User: The target is an HK97 gp10 family phage protein from Gammaproteobacteria.

Target sequence: MVRKNLQTTGLNELRKKLTKLSEMPNVLDSELGSIAKQMRDTAKAMAPIEYGGLRESIKYRRVGYERNKLGQFFKGSLGQHTVYVNLNQPSRGATVAKYFFFVHEHMSVGRTGGEFQPSEYSVMNSALLGEVAGGRFMERARVKYEVQITKLLQHRADEFIKTLF

Starting nanobody, numbered sequentially along the chain: QVQLVESGGGLVQAGGSLRLSCAASGSTSGFILMGWYRQAPGKQRELVAAIIFDGSIKYADSVKGRFTLSRDNAKNTVYLQMNSLKPEDTAVYYCNVKARGEYWGQGTQVTVSS

Computed backbone of the complex, before any changes:
């Protein structure tokens, strides 16, 4: 009885380890997806609002590398998580493509007193969302989350390496 | 589907060098691990060197400083440069890729003579 219980405890520890190993790719993929969605929302909050449609053009997608016969991605692998701009998004009688690169590359971050800066309304709106309105919002959002992504990857890699040795 | 083709094994004198190659057919994007295992007669298969999904490279203690793992992303190929070889490095070396599935090469013999 006692020896059977000790053997059962050992099997439970092995089962837990095997379960963690099989679930790690799904957990990491989900965590990366969550951070990427926060990055998208942060980029939206940093983008100036007066350009109508610009914030709507900032999107998130996950692209898997393999598909089943129905065209569906296989879960359980690390997908590519991307925050991007849909340049075909309707805006101002045309598309976001008409102005995106100029605004992104040349508008100041915050109000600097220069000739091309976000409106007072954009700055106030972004500040309510915890951000600073202006240009380079895709880059600024990416930089804000780079450390968190690096730490997540390092943490999950350290956990995974312990299962290898 | 991923197929792995290994090359570069052989017979070498102690202190010599060999370079193993593993060419992957098919996509290895989204990999968890890419690397090399070895198995000597009568022993369990052991990890030698691997590239992990965070980009870090890990080595078994017995080969640190002597073996160098590298990857050519354009050719989808992983290399193991083995320097200062010792008789205890004698084994069959297997390329391994863990992704959606787990894939193994056929194995390549490395023999280090005294």
């Amino acid at each position: 009885m006692v020896r059977k219980n000790l053997q059962t405890t050992g099997l439970n520890e092995l089962r837990k380890k095997l379960t963690k190993l099989s679930e790690m790719p799904n957990v990491l993929d989900s965590e990366l997806g969550s951070i990427a969605k926060q990055m998208r929302d942060t980029a939206k909050a940093m983008a100036p609002i007066e350009y109508g449609g610009l914030r709507e053009s900032i999107k998130y997608r996950r692209v898997g590398y393999e598909r089943n016969k129905l065209g569906q991605f296989f879960k359980g692998s690390l997908g590519q998580h991307t925050v991007y701009v849909n340049l075909n998004q309707p805006s101002r009688g045309a598309t976001v493509a008409k102005y995106f690169f100029f605004v992104h590359e040349h508008m100041s971050v915050g109000r600097t007193g220069g000739e091309f800066q976000p409106s007072e309304y954009s700055v106030m709106n972004s500040a309510l969302l915890g951000e600073v309105a202006g240009g380079r919002f895709m880059e600024r959002a990416r930089v804000k989350y780079e450390v968190q992504i690096t730490k997540l990857l390092q943490h999950r890699a350290d956990e995974f390496i312990k299962t290898l040795f | 589907q991923v197929q792995l083709v290994e090359s570069g094994g052989g017979l070498v004198q102690a202190g010599g060098s060999l370079r193993l190659s593993c060419a992957a057919s098919g996509s290895t994007s989204g990999f968890i691990l890419m690397g090399w295992y070895r198995q000597a007669p009568g022993k369990q298969r052991e990890l030698v060197a691997a590239i992990i999904f965070d980009g870090s490279i890990k080595y078994a203690d017995s080969v640190k400083g002597r073996f160098t793992l590298s990857r050519d992303n354009a050719k989808n190929t992983v290399y193991l440069q083995m320097n200062s070889l010792k008789p205890e490095d004698t084994a069959v070396y297997y390329c391994n890729v863990k992704a959606r599935g787990e894939y193994w090469g056929q194995g390549t013999q490395v023999t280090v003579s005294s």

Reply: All structures and binding effects here are predictions from computer-modelled interfaces, not measurements.

User: What happens with the nanobody replacements Gly30Leu in CDR1 and Phe53Tyr and Tyr59Phe in CDR2?

Reply: The starting nanobody has no reliable placement on the target, so the old residues have no known partners. The mutant is predicted to weaken binding. It is also unsettled, which leaves the comparison uncertain.

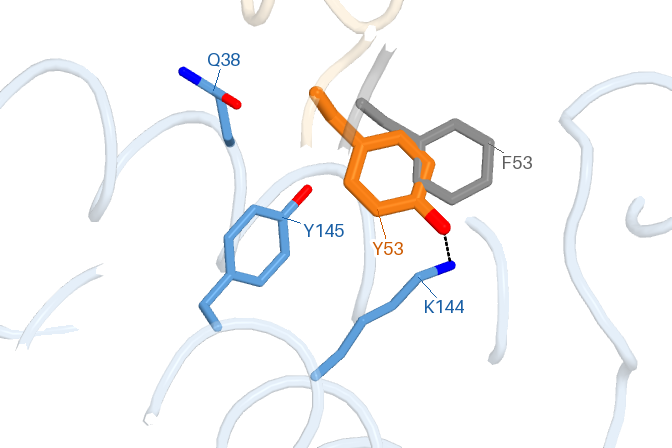
Phe53Tyr, with the old side chain gray, the new one orange, and target Gln38, Lys144 and Tyr145 blue. Each close-up shows one of several predicted models, with close polar atoms joined by dashes; the discussion ignores those that don't recur across predictions.

User: Back on the starting design, what about Ile32Leu in CDR1 with Lys98Ile and Arg100Lys in CDR3?

Reply: Computed binding goes down. Two replacements are conservative and one removes a positive charge, but neither model is dependable enough to show which matters.

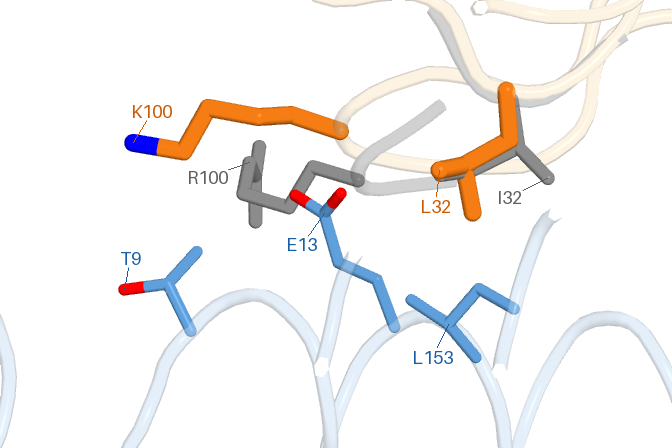
Arg100Lys and Ile32Leu, with target Thr9, Glu13 and Leu153.

User: And Ile52His and Lys58Tyr in CDR2, together with Arg100Lys?

Reply: This is a predicted loss against the start. CDR2 gains two rings, yet the binding site stays undefined, so contacts offer no explanation.

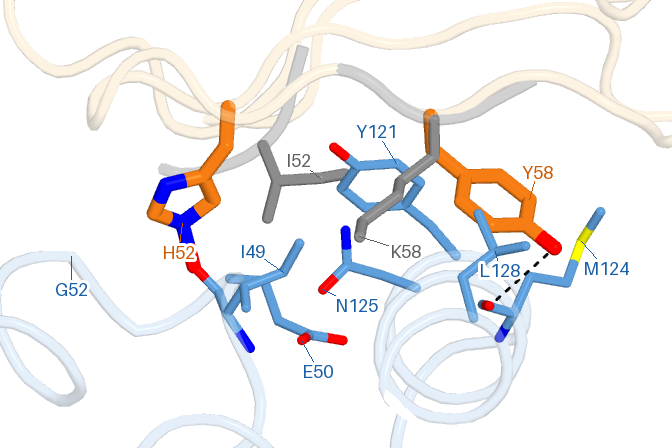
Ile52His and Lys58Tyr, with target residues including Ile49, Tyr121 and Leu128.

User: How do Phe53Trp, Asp54Asn and Lys98Val fare?

Reply: They are predicted to weaken binding. The mutant has a larger aromatic ring and two fewer charged residues, but its position on the target remains doubtful.

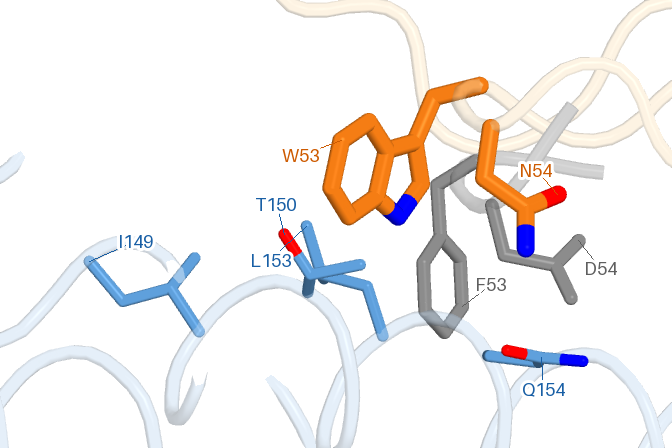
Phe53Trp and Asp54Asn, with target Ile149, Thr150, Leu153 and Gln154.

User: What about Gly30Glu, Ile52Val and Phe53Glu?

Reply: Computed binding falls below that of the start. With no trustworthy placement, the loss cannot be pinned on either new negative charge or on the smaller valine.

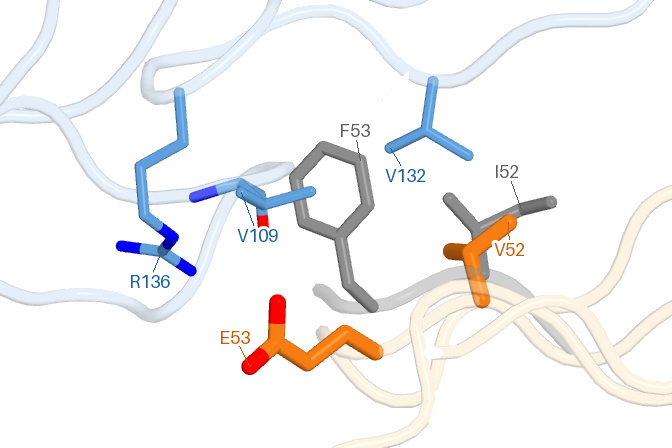
Phe53Glu and Ile52Val, with target Val109, Val132 and Arg136.

User: Suppose the replacements are Ser29Phe, Ile52Phe and Arg100Asn?

Reply: The result is a predicted loss. Two added aromatic side chains and a neutral residue at 100 still leave the nanobody without a clear site.

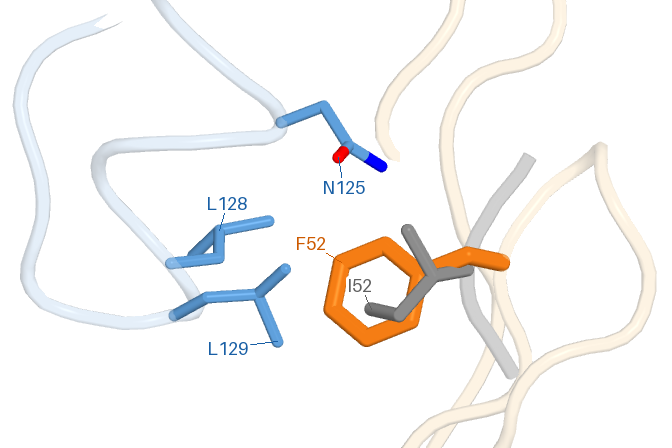
Ile52Phe, with target Asn125, Leu128 and Leu129.

User: What does Arg100Lys do alone?

Reply: It is predicted to weaken binding. Lysine keeps the charge but lacks arginine's flat, hydrogen-bonding guanidinium group, though these uncertain models cannot show whether that is the cause.

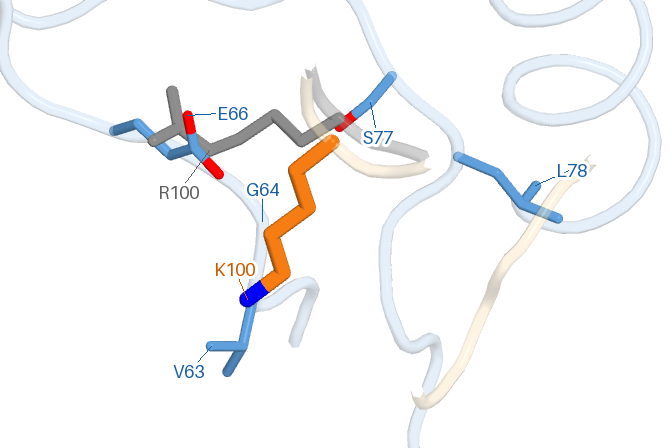
Arg100Lys, with target residues including Glu66, Ser77 and Leu78.

User: And Asp54Ser alone?

Reply: Computed binding goes down. Serine is shorter and uncharged, but there are no reliable contacts to compare before and after.

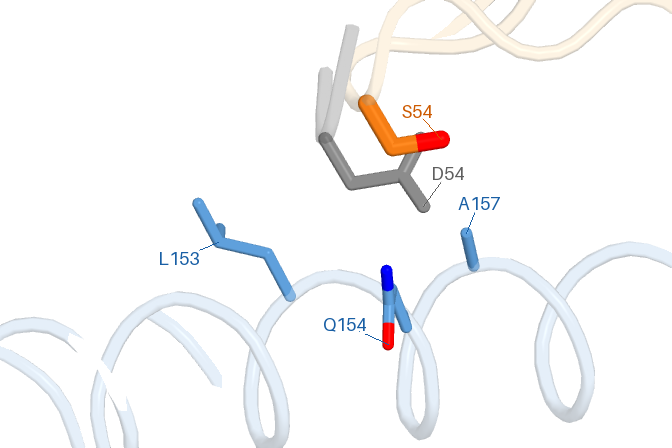
Asp54Ser, with target Leu153, Gln154 and Ala157.

User: What about Leu33Met, in CDR1?

Reply: Leu33 has no established partners, and replacing it is predicted to strengthen binding. The nanobody now takes a defined position, with Met33 against target Phe160 and Leu164. Methionine is hydrophobic like leucine but unbranched and more flexible, which probably helps it fit this nonpolar helix face. This mutant becomes the best design so far.

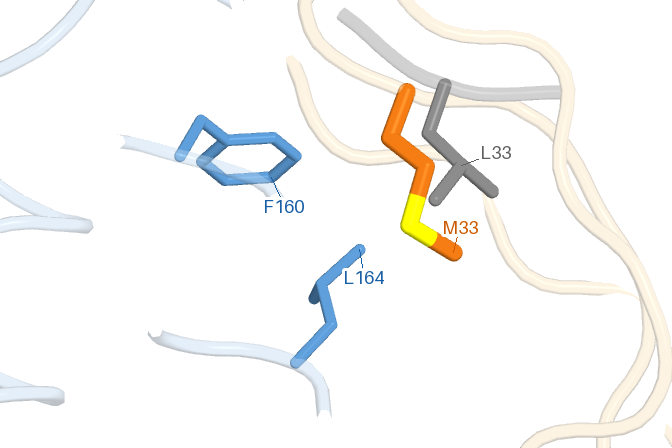
Leu33Met, with target Phe160 and Leu164.

User: On that design, what do Ser29Val, Phe53Trp and Tyr59Leu do?

Reply: Ser29 rests on target Tyr65, Phe53 lies against target Leu28, Leu153, Arg156, Ala157 and Phe160, and Tyr59 grazes target Phe165. The mutant is a predicted loss.

Trp53 keeps those partners and adds a hydrogen bond to the target's Leu153 backbone, Leu59 still grazes Phe165, and Val29 only brushes target Gln80. However, the nanobody shifts, so its Ile32 leaves target Met24 and its Arg100 leaves target Phe74 and Ser77. Those losses may outweigh the new bond.

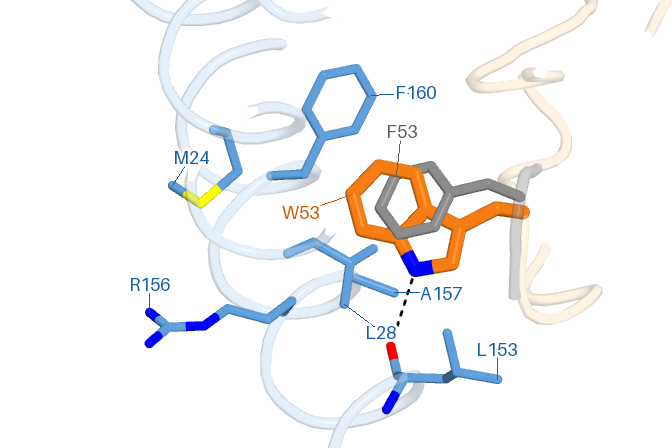
Phe53Trp, with target Met24, Leu28, Leu153, Arg156, Ala157 and Phe160.

User: What if the Leu33Met design takes Phe53Leu, Asp54Phe and Arg100Asn?

Reply: Phe53 occupies the site just described, Asp54 lies against target Leu153 and Ala157, and Arg100 meets target Phe74 and Ser77. Computed binding drops sharply, and the placement becomes unreliable. Leucine may fill the aromatic site poorly, phenylalanine may crowd the helix, or asparagine may fall short of the target loop.

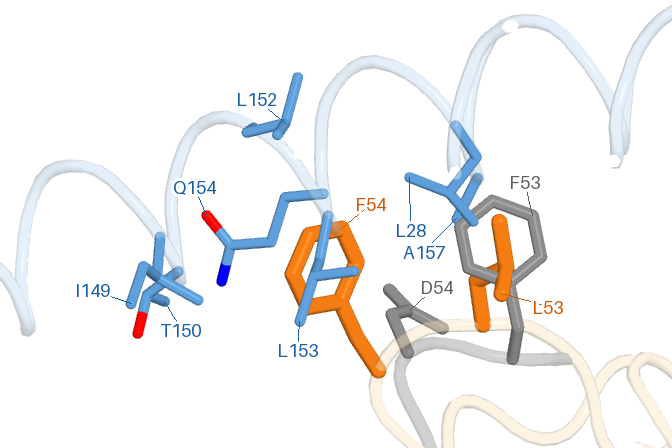
Phe53Leu and Asp54Phe, overlaid on the earlier complex, with target residues including Leu28, Leu153 and Ala157.

User: How about Gly30Ser, Ile32Leu and Met33Gln?

Reply: Gly30 lightly touches target Tyr65 and Leu78. Ile32 sits among target Met24, Pro25, Leu78 and Phe160, and Met33 meets target Phe160 and Leu164. The predicted loss is large, and no clear binding position survives. A polar amide facing two hydrophobic residues makes Gln33 a plausible culprit, though it is not tested alone.

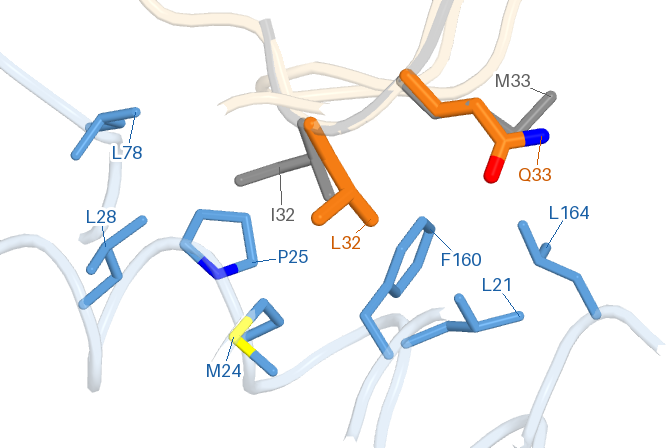
Ile32Leu and Met33Gln, overlaid on the earlier complex, with target residues including Met24, Phe160 and Leu164.

User: And Ser27Arg, Ile32Gln and Asp54Ser?

Reply: Ser27 skims target Tyr65, Ile32 fills its nonpolar site, and Asp54 lies along the helix at target Leu153 and Ala157. These replacements are predicted to weaken binding greatly, leaving no dependable contacts. Burying glutamine at 32 is likely to be costly, and Asp54Ser, already unfavorable on the starting design, may contribute.

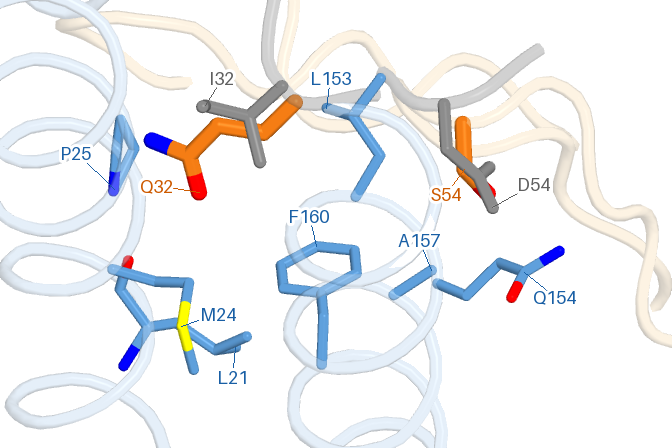
Ile32Gln and Asp54Ser, with target residues including Met24, Pro25, Leu153 and Phe160.

User: What do Ser29Phe, Ile32Thr and Tyr59Asp give?

Reply: Ser29 contacts target Tyr65, Ile32 reaches target Met24, Pro25, Leu78 and Phe160, and Tyr59 just meets target Phe165. Computed binding goes far down, and the model no longer settles. Threonine keeps isoleucine's branching but is smaller and polar, so it may suit that site poorly. The other two replacements could also be responsible.

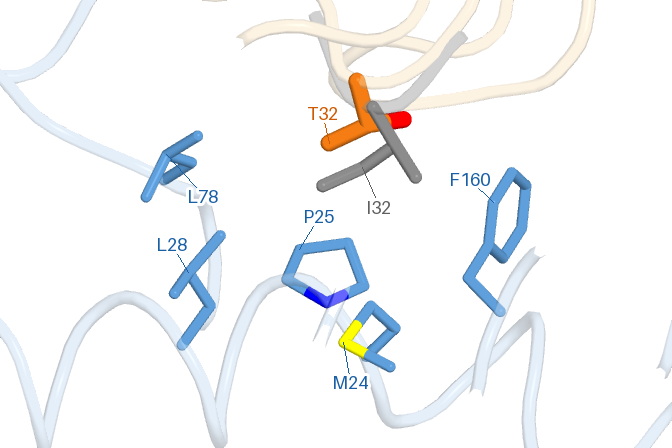
Ile32Thr, overlaid on the earlier complex, with target Met24, Pro25, Leu28, Leu78 and Phe160.

User: What about Phe53Ile, Lys58Ser and Tyr103His?

Reply: Phe53 spans two target helices, Lys58 lies on target Ile161 and Phe165, and Tyr103 in CDR3 hydrogen-bonds to target Glu66. This is a large predicted loss, with the nanobody's position again in doubt. All three side chains shrink, which could cost the ring's broad contact, lysine's nonpolar stem and the hydrogen bond together.

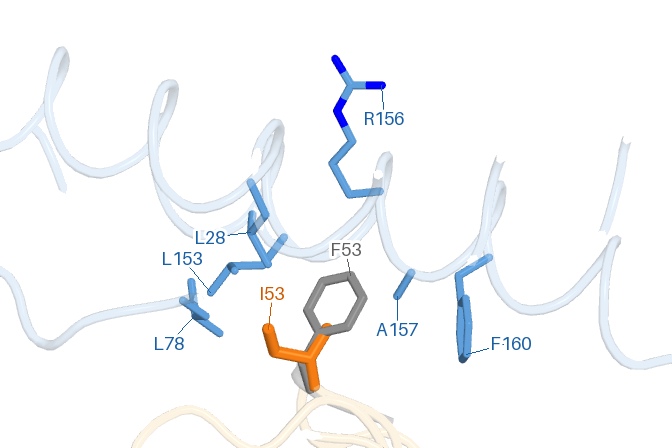
Phe53Ile, overlaid on the earlier complex, with target residues including Leu28, Leu153, Arg156 and Phe160.

User: And Ser27Lys, Ser29Met and Arg100Gly?

Reply: Both serines sit by target Tyr65, and Arg100 rests against target Phe74 and Ser77. The mutant is predicted to weaken binding severely and has no convincing placement. Glycine removes the side chain that reaches the target loop and may loosen CDR3, although the longer CDR1 residues could also interfere.

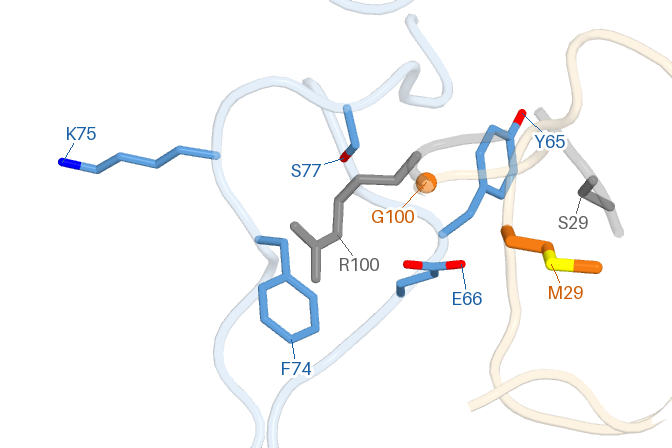
Arg100Gly and Ser29Met, overlaid on the earlier complex, with target residues including Tyr65, Phe74 and Ser77.

User: What happens with Gly30Ser, Ile32Met and Ile52Val?

Reply: Gly30 grazes target Tyr65 and Leu78, Ile32 contacts target Met24, Pro25, Leu78 and Phe160, and Ile52 meets target Ala157, Phe160 and Ile161. Computed binding goes up, so all three join Leu33Met in the best design so far.

Met32 keeps the old partners except Leu78, and Val52 keeps all three. Ser30 rests on target Leu78 and forms a backbone-to-backbone hydrogen bond with it. Nanobody Gln1 and Gly26 make similar bonds to target Arg67, and Ser27 meets target Glu66, while Ser29 leaves Tyr65. The gain may come from added backbone pairing around a preserved hydrophobic core. Gly30Ser and Ile52Val also appear in losing mutants, so the combination seems to matter.

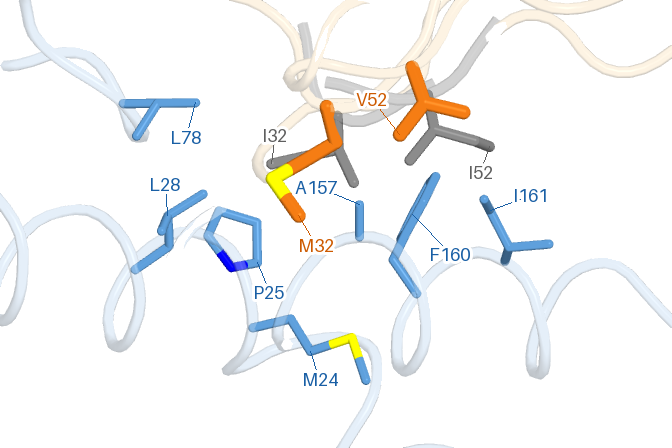
Ile32Met and Ile52Val, with target residues including Met24, Pro25, Ala157, Phe160 and Ile161.

User: From there, what do Ser29Arg, Phe31Ile and Gly101Lys do?

Reply: Ser29 now lies against target Gly64 and Gly76, Phe31 brushes target Leu78, and Gly101 has no lasting partner. The mutant is a predicted gain and is carried forward.

Arg29 lies along target Leu78 and Gly79, while Ile31 and Lys101 make no stable contact. The nanobody shifts, and its Gln1, Gly26 and Thr28 lose backbone bonds to target Arg67 and Tyr65. In exchange, Ser30 meets target Pro25 and hydrogen-bonds to target Ser77 and the Leu78 backbone. CDR1 may sit better this way, but no single replacement can take the credit.

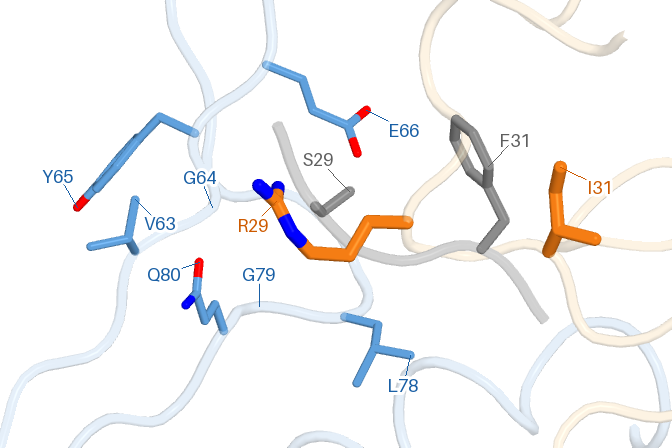
Ser29Arg and Phe31Ile, with target residues including Gly64, Tyr65, Leu78 and Gly79.

User: Which design is best overall, and what does this target want?

Reply: The best combines Ser29Arg, Gly30Ser, Phe31Ile, Ile32Met, Leu33Met, Ile52Val and Gly101Lys. It is a large predicted gain over the start, with moderate confidence in the modelled interface.

Its sequence is: QVQLVESGGGLVQAGGSLRLSCAASGSTRSIMMMGWYRQAPGKQRELVAAIVFDGSIKYADSVKGRFTLSRDNAKNTVYLQMNSLKPEDTAVYYCNVKARKEYWGQGTQVTVSS

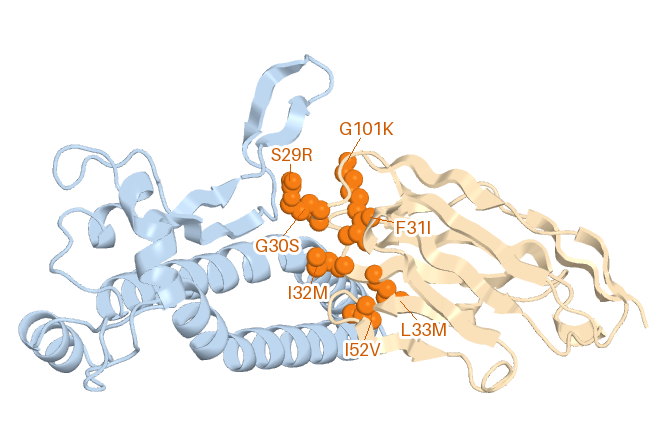
The whole final complex, with the target pale blue, the nanobody pale orange and the changed side chains as orange spheres.

The predictions favor hydrophobic coverage of the target's helices. Flexible Met32 meets target Met24, Pro25, Leu28 and Phe160, and Met33, the only replacement shown to help alone, meets target Phe160, Leu164 and Phe165. Compact Val52 covers target Ala157 and Ile161, while aromatic Phe53 reaches from target Met24 and Leu28 to Leu153 and Phe160. Nanobody Asp54 lies along the same helix as Leu153, and Lys58, Lys98 and framework Leu47 add packing near the target's C-terminus.

At the edge, the predictions favor polar side chains: a long Arg29 beside target Leu78 and Gly79, a small hydrogen-bonding Ser30, and Arg100, which bonds to target Asn26 and the Ser22 backbone.

They argue against polar residues at nanobody positions 32 and 33 and against replacing Phe53, Asp54 or Arg100. Most of those warnings rest on combined replacements or uncertain placements, so they are stronger as a pattern than as verdicts on single residues.